# Fitting a nanobody to a strand-rich site on a DUF6314 protein

A protein surface built mainly of β-strands poses a mixed chemical problem. It offers backbone groups that can hydrogen-bond, nonpolar side chains that can be covered, and charged side chains that are already comfortable in water. A binder has to suit all of these at once. Here the surface belongs to a DUF6314 domain-containing protein from Pseudonocardia thermophila, and the binder is a 125-residue nanobody.

Target sequence: MLSMAAEVSHAARRAFAGLAGDWHLTRTFEPGIGTFTGTATFSPVADDVLHYREEGELQLTDGHRGQAWREYDYRLVGDEIHICFAGTANAGKLLHRLRPGDGATTDVHLCVADTYTGHYDLSALPDRFVVEMDVHGPKKAYSSRTVFTR

Starting nanobody: DVQLVESGGGLVNPGGSLRLSCAASGRTSSIAAMGWFRQAPGKEREFVVAITWGGGTYDAVSLEGRFTISRDNAKNTVYLQINSLRPEDTAVYYCASMRKVPLNYQFEEEDFDYWGQGTLVTVSS

This is the structural model for those sequences.
């Protein structure tokens, strides 16, 4: 019989494994800002690290269109998945911690004057997951909802 | 391929202002963002400001808002307005462009595809 701690650790490992591979995504930005459609890949770079890269087209309601990308590193840490910034300037800095054993996860990241609140619903892995982000700061306020499918 | 040419550098007094220009040519329709970096003597090249073709501007927090980027789409030109110049602003200023915008808006040197030759700004003491 698995302990509570072992069950939570297994949930994180299952979610981590379930994220790996290729995804399609559609992101909507509110209020009325635009959409992003594209692909994302979680590539194993270590036993406990998936490198996340999304690429696609941003389409704004004012008519602007363009290619865009974003990268993170997802790290399996005990019963959590840590989403960390990639790149040289902010490499390894934590964005959000996910606890898949608790079901859907909400976490908050503070970046200087901005607040990034993320809600992660991993309950339909490995086929689908949803990320909602709420961003507030002195010069920005928006939310987004991203649906990943495959 | 994109070519970038900076101009407007020179010698200025502390407290003064200067406007740098960067004209883009070649495959300019592929440009998704342009920005400015600078390299002081003996230092690593550092990010200053960027502008995306969506119009958003992003500056390095350490520069305290003294550096403003603007764009003239009709001329494929971006400008860097530098106000309240200080001796530590002495550097070679480089224009750079990229084909894809980072959605986290963290503008890393490695992500820029094309670079100008640089223009020297000297702030006398």
């Amino acid at each position: 019989m698995l302990s509570m701690a072992a069950e939570v650790s297994h949930a994180a490992r299952r979610a981590f494994a379930g994220l790996a591979g290729d995804w399609h995504l559609t992101r909507t930005f509110e209020p009325g800002i635009g959409t992003f459609t594209g692909t994302a890949t979680f590539s194993p770079v270590a036993d406990d690290v998936l490198h996340y890269r999304e690429e696609g087209e941003l389409q704004l309601t004012d008519g602007h269109r363009g290619q865009a990308w974003r990268e993170y590193d997802y790290r399996l840490v005990g019963d959590e998945i840590h989403i960390c910034f990639a790149g040289t300037a902010n490499a390894g800095k934590l964005l959000h911690r996910l606890r898949p054993g608790d079901g859907a996860t909400t976490d908050v990241h503070l970046c200087v004057a901005d607040t990034y609140t993320g809600h992660y619903d991993l309950s339909a892995l490995p086929d689908r997951f949803v990320v909602e982000m709420d961003v507030h700061g002195p010069k920005k306020a928006y939310s987004s909802r991203t649906v990943f499918t495959r | 391929d994109v070519q970038l040419v900076e101009s407007g550098g020179g010698l200025v007094n502390p407290g003064g202002s200067l406007r740098l220009s960067c004209a883009a040519s070649g495959r300019t329709s592929s440009i998704a963002a342009m920005g400015w970096f600078r390299q002081a003597p003996g230092k690593e090249r550092e990010f200053v400001v960027a502008i995306t073709w969506g119009g958003g501007t992003y500056d390095a927090v350490s520069l305290e808002g003294r550096f403003t980027i603007s764009r003239d789409n009709a001329k494929n030109t971006v400008y860097l307005q530098i106000n309240s110049l200080r001796p530590e602003d002495t550097a070679v200023y480089y224009c750079a462009s990229m084909r894809k915008v980072p959605l986290n808006y963290q503008f890393e040197e490695e992500d820029f595809d094309y670079w100008g030759q640089g223009t020297l700004v000297t702030v006398s003491s």

Nothing here is measured in a laboratory: the structures are predicted, and each outcome is a computed judgement of the modelled interface. Residues are numbered sequentially along each chain, not by an antibody scheme. Each mutant is made from, and compared with, the baseline, meaning the best design so far.

## 1. L103F

Leu103, in the binder's CDR3 loop, rests against the target's Phe36, Ala68, Trp69 and Arg70, and its backbone hydrogen-bonds to that of Trp69. Would the L103F mutant be predicted to engage the target better than the baseline?

No, the baseline is strongly favored, and the mutant cannot be placed on the target with confidence. Phenylalanine is nonpolar like leucine, but its ring is larger and rigid, so the likely problem is shape.

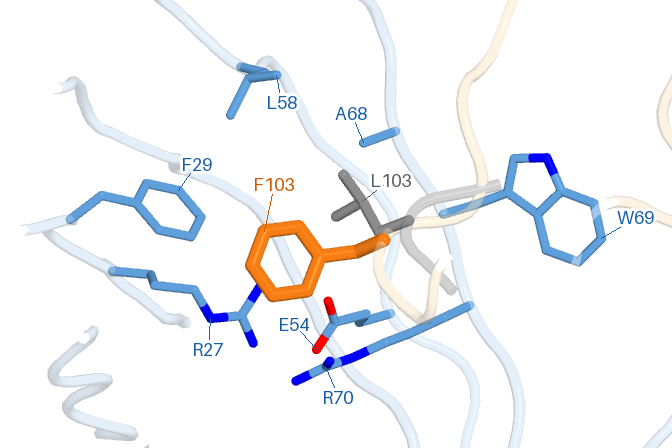
L103F is shown near target Leu58, Ala68, Trp69 and Arg70, with the old side chain in gray, the new one in orange and target residues in blue. Dashes in these pictures mark polar contacts in a single prediction; the text goes by what most predictions agree on, which may be fewer bonds.

## 2. P102K, L103D and D111E

The binder's Pro102, Leu103 and Asp111, all in CDR3, each touch the target's Trp69. Is predicted binding impaired by P102K, L103D and D111E together?

Yes, severely, and no reliable complex emerges. A carboxylate in leucine's largely nonpolar setting is a plausible cause, but the three substitutions cannot be judged separately.

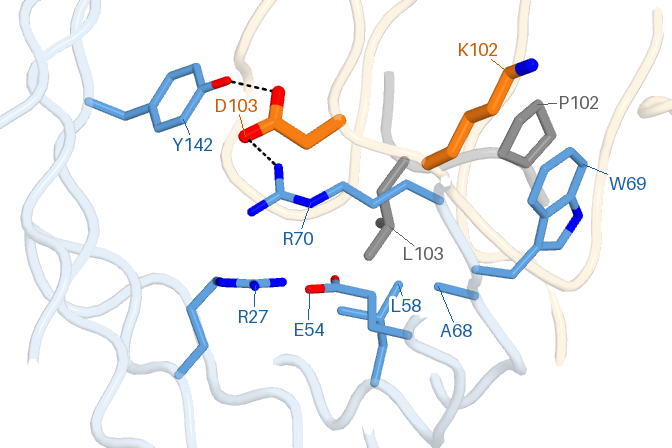
L103D and P102K are shown with target Glu54, Leu58, Ala68, Trp69 and Arg70.

## 3. V101I, E110N and D111H

In CDR3, Val101 makes backbone hydrogen bonds with the target's Gln67 and Trp69, Glu110 has no lasting target contact, and Asp111 lies against Trp69. Is modelled binding diminished in the mutant carrying V101I, E110N and D111H?

No, it is enhanced, and all three substitutions enter the baseline. Ile101 keeps the backbone bonds, Asn110 stays clear of the target and His111 still meets Trp69, while the binder's Gln106 stops packing against target Asn90. Histidine may suit a tryptophan neighbor better than aspartate does, and shedding negative charge may help, but no single change can take the credit.

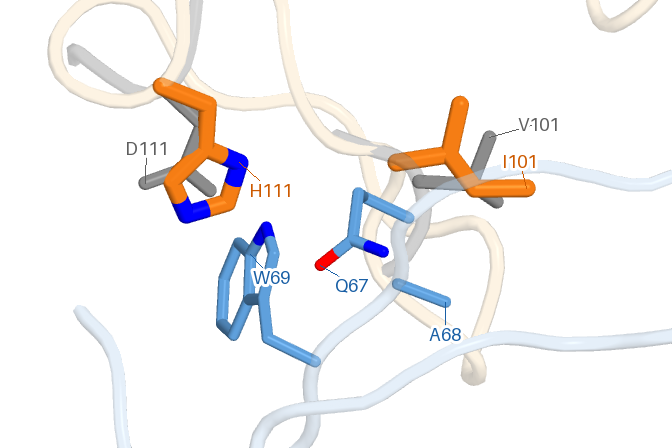
V101I and D111H are shown beside target Gln67, Ala68 and Trp69.

## 4. L103K

In the new baseline, the binder's Leu103 touches target Phe36, Leu58, Ala68, Trp69 and Arg70. Would the predictions prefer an L103K mutant?

No, the baseline is expected to bind far better, and the mutant has no dependable docking position. Lysine probably brings a charge into a space suited to compact hydrocarbon, with the target's positive Arg70 close by.

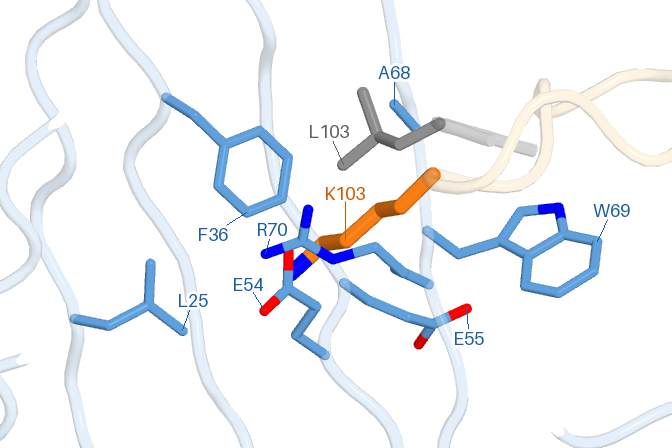
L103K, laid onto the baseline's pose, is shown with target Phe36, Glu54, Ala68, Trp69 and Arg70.

## 5. A32G

Ala32 sits in the binder's CDR1 and makes no persistent contact with the target. Does A32G impair predicted binding?

Not at all; it enhances it, and the substitution is carried forward. Gly32 does not engage the target either, but Asn104 in CDR3 now packs against target Arg70 and hydrogen-bonds to the backbone of Glu71. Removing a methyl group may let the loops settle differently, although the contacts do not show how.

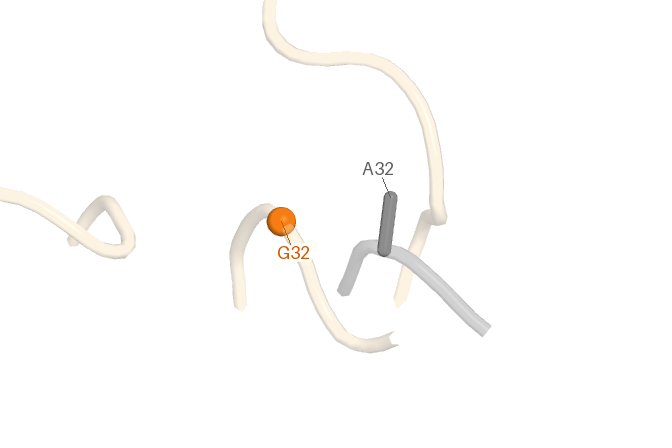
A32G is shown with no target residue close enough to be drawn.

## 6. N104Y

The binder's Asn104 now lies against target Arg70 and bonds to the Glu71 backbone. Is computed binding diminished in the N104Y mutant?

Yes, greatly, and the model finds no convincing arrangement for the pair. Asparagine's short amide can reach a nearby backbone group. Tyrosine holds its polar group at the far end of a bulky ring, so it probably neither replaces that bond nor fits the same space.

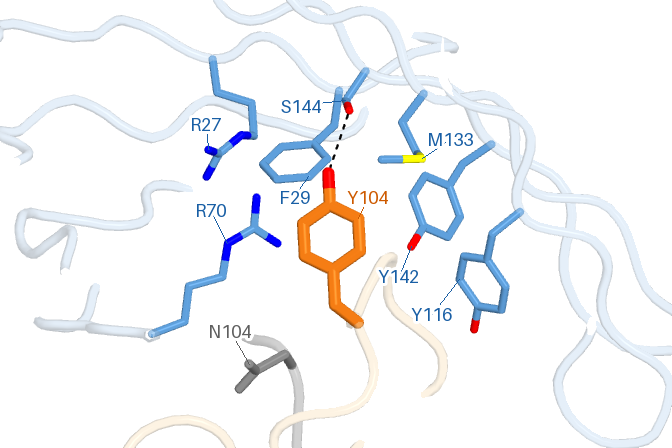
N104Y is shown with target Arg27, Phe29, Arg70 and Tyr142.

## 7. P102E

The binder's Pro102 sits against the ring system of target Trp69. Would the P102E mutant be favored over the baseline in the model?

No, the baseline is predicted to bind much better. The nanobody shifts, and Glu102 only grazes target Arg70. Other contacts go too: binder Trp53 with target Leu60, Lys100 with Gln67, and Ile101 with Ala68. Proline restrains the backbone and offers a nonpolar face to tryptophan, and a flexible, negative glutamate likely serves neither purpose.

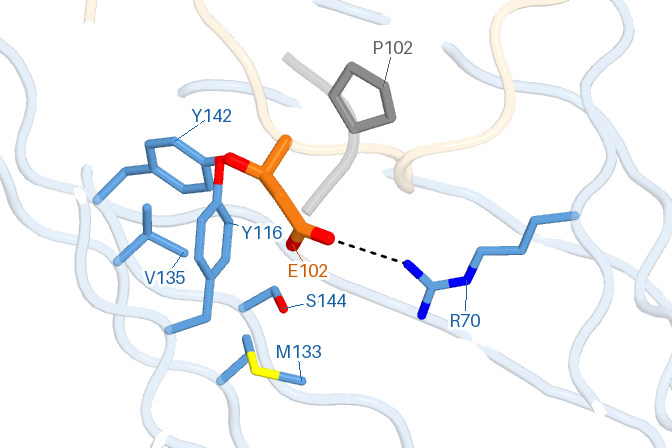
P102E is shown with target Arg70, Tyr116 and Tyr142, with the baseline binder laid onto the mutant's pose.

## 8. K100N

Lys100 in CDR3 forms a salt bridge with target Glu55, packs against Glu55 and Gln67, and hydrogen-bonds through its backbone to Trp69. Is binding expected to be impaired by K100N?

Yes, badly. Asn100 touches Gln67 and Trp69, but the salt bridge and the backbone bond are gone, and the binder's Trp53 leaves target Leu60. A short, neutral side chain cannot pair with Glu55 as lysine does, which suggests that reach and positive charge both matter here.

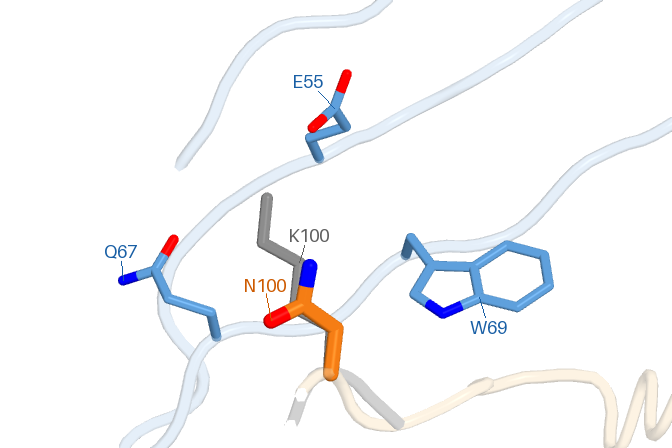
K100N is shown with target Glu55, Gln67 and Trp69.

## 9. W53L

Trp53, in the binder's CDR2, covers target Leu60, His64, Arg65 and Gly66. Is predicted binding diminished in the W53L mutant?

No, it is essentially undiminished, though with no gain the baseline keeps tryptophan. Leu53 merely brushes Arg65. Since so much contact can be given up at little cost, tryptophan's packing here may contribute less than its size suggests.

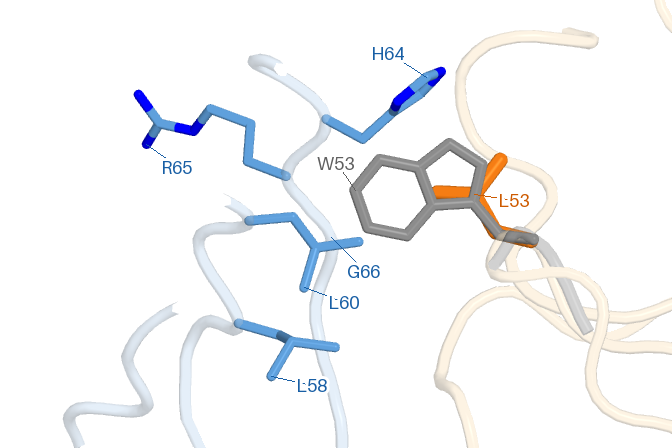
W53L is shown with target Leu58, Leu60, His64, Arg65 and Gly66.

## 10. L103G

The binder's Leu103 sets its side chain among target Phe36, Ala68, Trp69 and Arg70 while its backbone pairs with Trp69. Would an L103G mutant be predicted to outdo the baseline?

No, it falls far behind. The nanobody adopts a different pose, in which the Gly103 backbone hydrogen-bonds to target Tyr142. Glycine can still make backbone bonds, but the original pairing apparently needs a side chain to anchor it. Together with phenylalanine and lysine, this points to a close requirement for leucine's size and character.

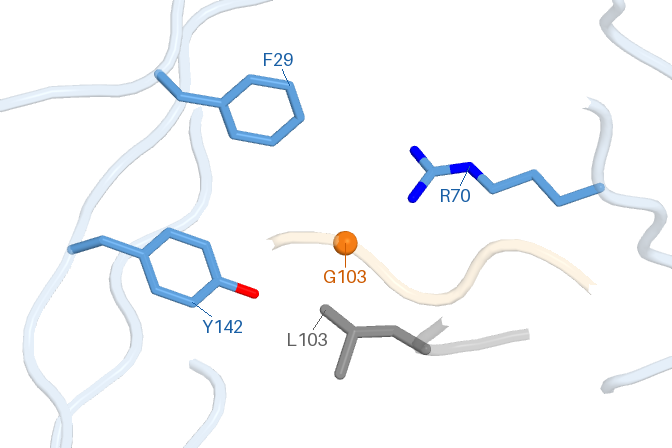
L103G is shown with target Phe29, Arg70 and Tyr142, with the baseline binder laid onto the mutant's pose.

## 11. R99K, I101L and P102K

In CDR3, Arg99 makes only glancing contact with target Gln67. Ile101 pairs with the backbone of Gln67 and Trp69 and packs against Ala68, and Pro102 touches Trp69. Do R99K, I101L and P102K together impair modelled binding?

Yes, they impair it. Yet all three new residues keep their predecessors' contacts, and the binder even adds Val61 against target Val112 and Gln106 against Asn90. The contacts therefore do not explain the decline. Altered loop preferences are a possibility, but the cause cannot be assigned to one substitution.

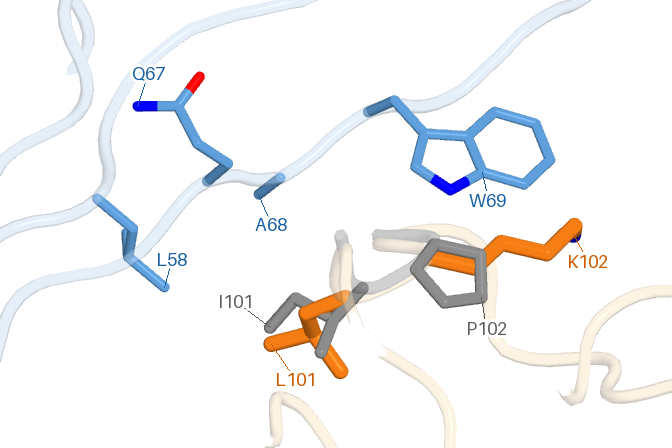
I101L and P102K are shown with target Leu58, Gln67, Ala68 and Trp69.

## 12. K100Y, I101Y and L103M

The binder's Lys100 holds the salt bridge to target Glu55, Ile101 lies along Gln67 to Trp69, and Leu103 reaches Phe36 and Arg70. Is computed binding diminished by combining K100Y, I101Y and L103M?

Yes, sharply, with no trustworthy model of the complex. The mutant removes a charge, adds bulky rings and replaces a branched side chain with a flexible one. Any of these could disturb the fit.

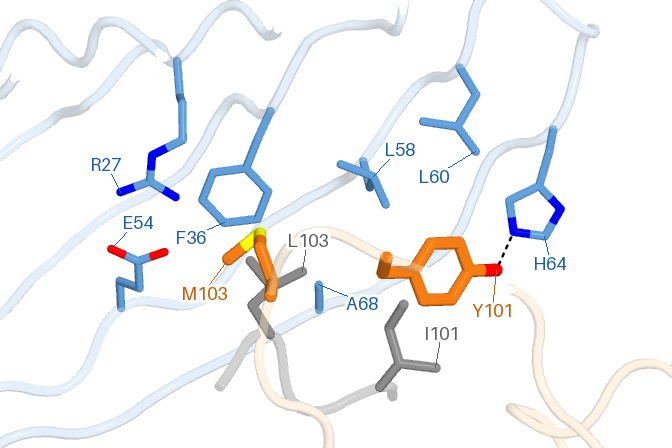
L103M and I101Y are shown with target Phe36, Leu58, Leu60, His64 and Ala68.

## 13. I101L

The binder's Ile101 touches target Ala68 and pairs its backbone with Gln67 and Trp69. Would the mutant with I101L alone be preferred in the predictions?

No, the baseline is far ahead, and the mutant's placement is uncertain. Isoleucine and valine branch at the β-carbon, which favors an extended, strand-like backbone, whereas leucine branches farther out. That may make the pairing less secure. It is not impossible, since Leu101 keeps it in mutant 11, and why that combination suffers less is unclear.

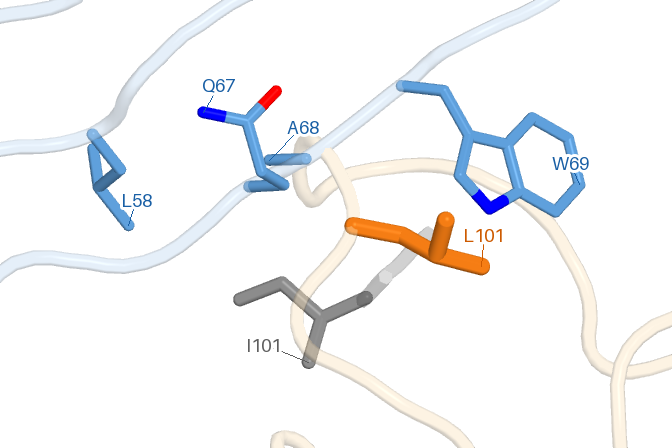
I101L, laid onto the baseline's pose, is shown with target Leu58, Gln67, Ala68 and Trp69.

## 14. W53F

The binder's Trp53 lies over target Leu60 and the stretch from His64 to Gly66. Is predicted binding impaired by W53F?

Not at all; it improves, and this mutant becomes the baseline. Phe53 keeps those contacts, adds target Leu58 and makes a backbone hydrogen bond to His64, although the binder's Leu103 no longer packs against Trp69. A single ring probably seats more closely than tryptophan's double ring, while still covering surface that leucine leaves bare.

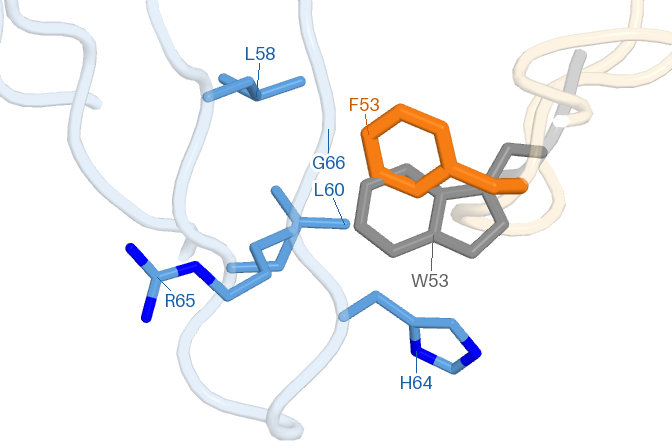
W53F is shown with target Leu58, Leu60, His64, Arg65 and Gly66.

## 15. G54S, I101T and P102L

Gly54 in CDR2 just skims target Leu60, Ile101 pairs with the Gln67 to Trp69 strand, and Pro102 touches Trp69. Is expected binding diminished in the mutant with G54S, I101T and P102L?

Yes, heavily, and no confident binding mode is found. Threonine keeps β-branching but is polar, leucine lacks proline's restraint, and serine adds a side chain near the target. Their individual effects remain unresolved.

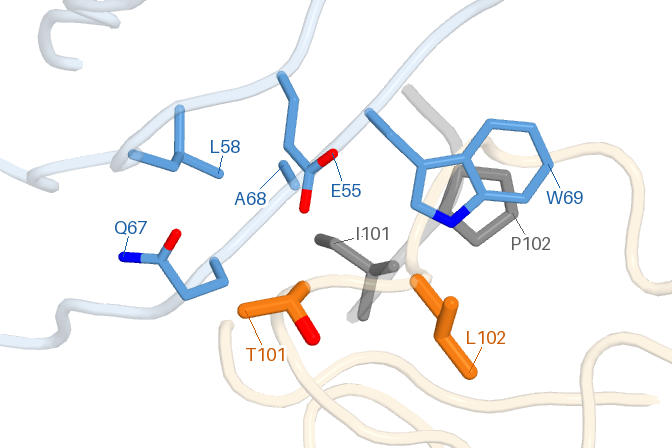
I101T and P102L, laid onto the baseline's pose, are shown with target Glu55, Leu58, Gln67, Ala68 and Trp69.

## What this target wants from a binder

The best design is mutant 14, which carries A32G, W53F, V101I, E110N and D111H. It is predicted to bind far better than the starting nanobody, with a confidently modelled interface.

Its sequence: DVQLVESGGGLVNPGGSLRLSCAASGRTSSIGAMGWFRQAPGKEREFVVAITFGGGTYDAVSLEGRFTISRDNAKNTVYLQINSLRPEDTAVYYCASMRKIPLNYQFEENHFDYWGQGTLVTVSS

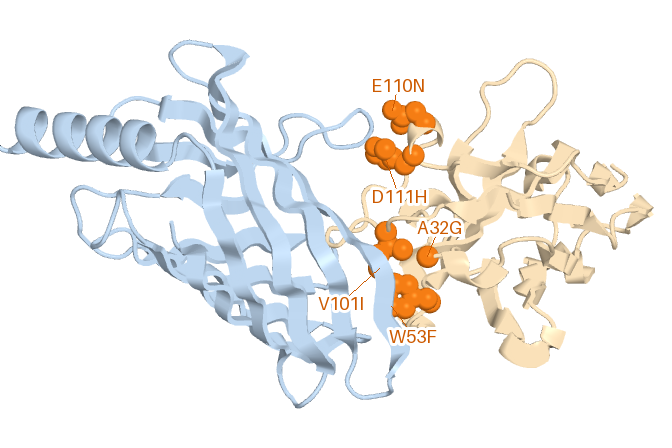
The whole complex is shown with the target in pale blue, the binder in pale orange and the side chains that differ from the start as orange spheres.

The predictions favor a CDR3 that pairs backbone to backbone with the target strand from Gln67 to Trp69. Along the binder, they favor lysine at 100 to reach Glu55, a nonpolar β-branched residue at 101, and proline at 102 against Trp69. Leucine at 103 fits among Phe36, Ala68 and Arg70, and asparagine at 104 bonds to the Glu71 backbone.

Around this core, the preferred binder has phenylalanine at 53 over the target's Leu58, Leu60 and His64 to Gly66, and glycine at 32, which seems to act indirectly. Its His111 meets Trp69, Gln106 bonds to Glu71, and Glu108 bonds to Thr88 in a target loop, though none of these three is tested alone.

The predictions argue against removing the charge at binder position 100, putting leucine at 101, trading Pro102 for a charged residue, enlarging Asn104, or making 103 aromatic, charged or bare. Even conservative swaps within this stretch can be costly, and the favored changes leave its backbone pairing intact.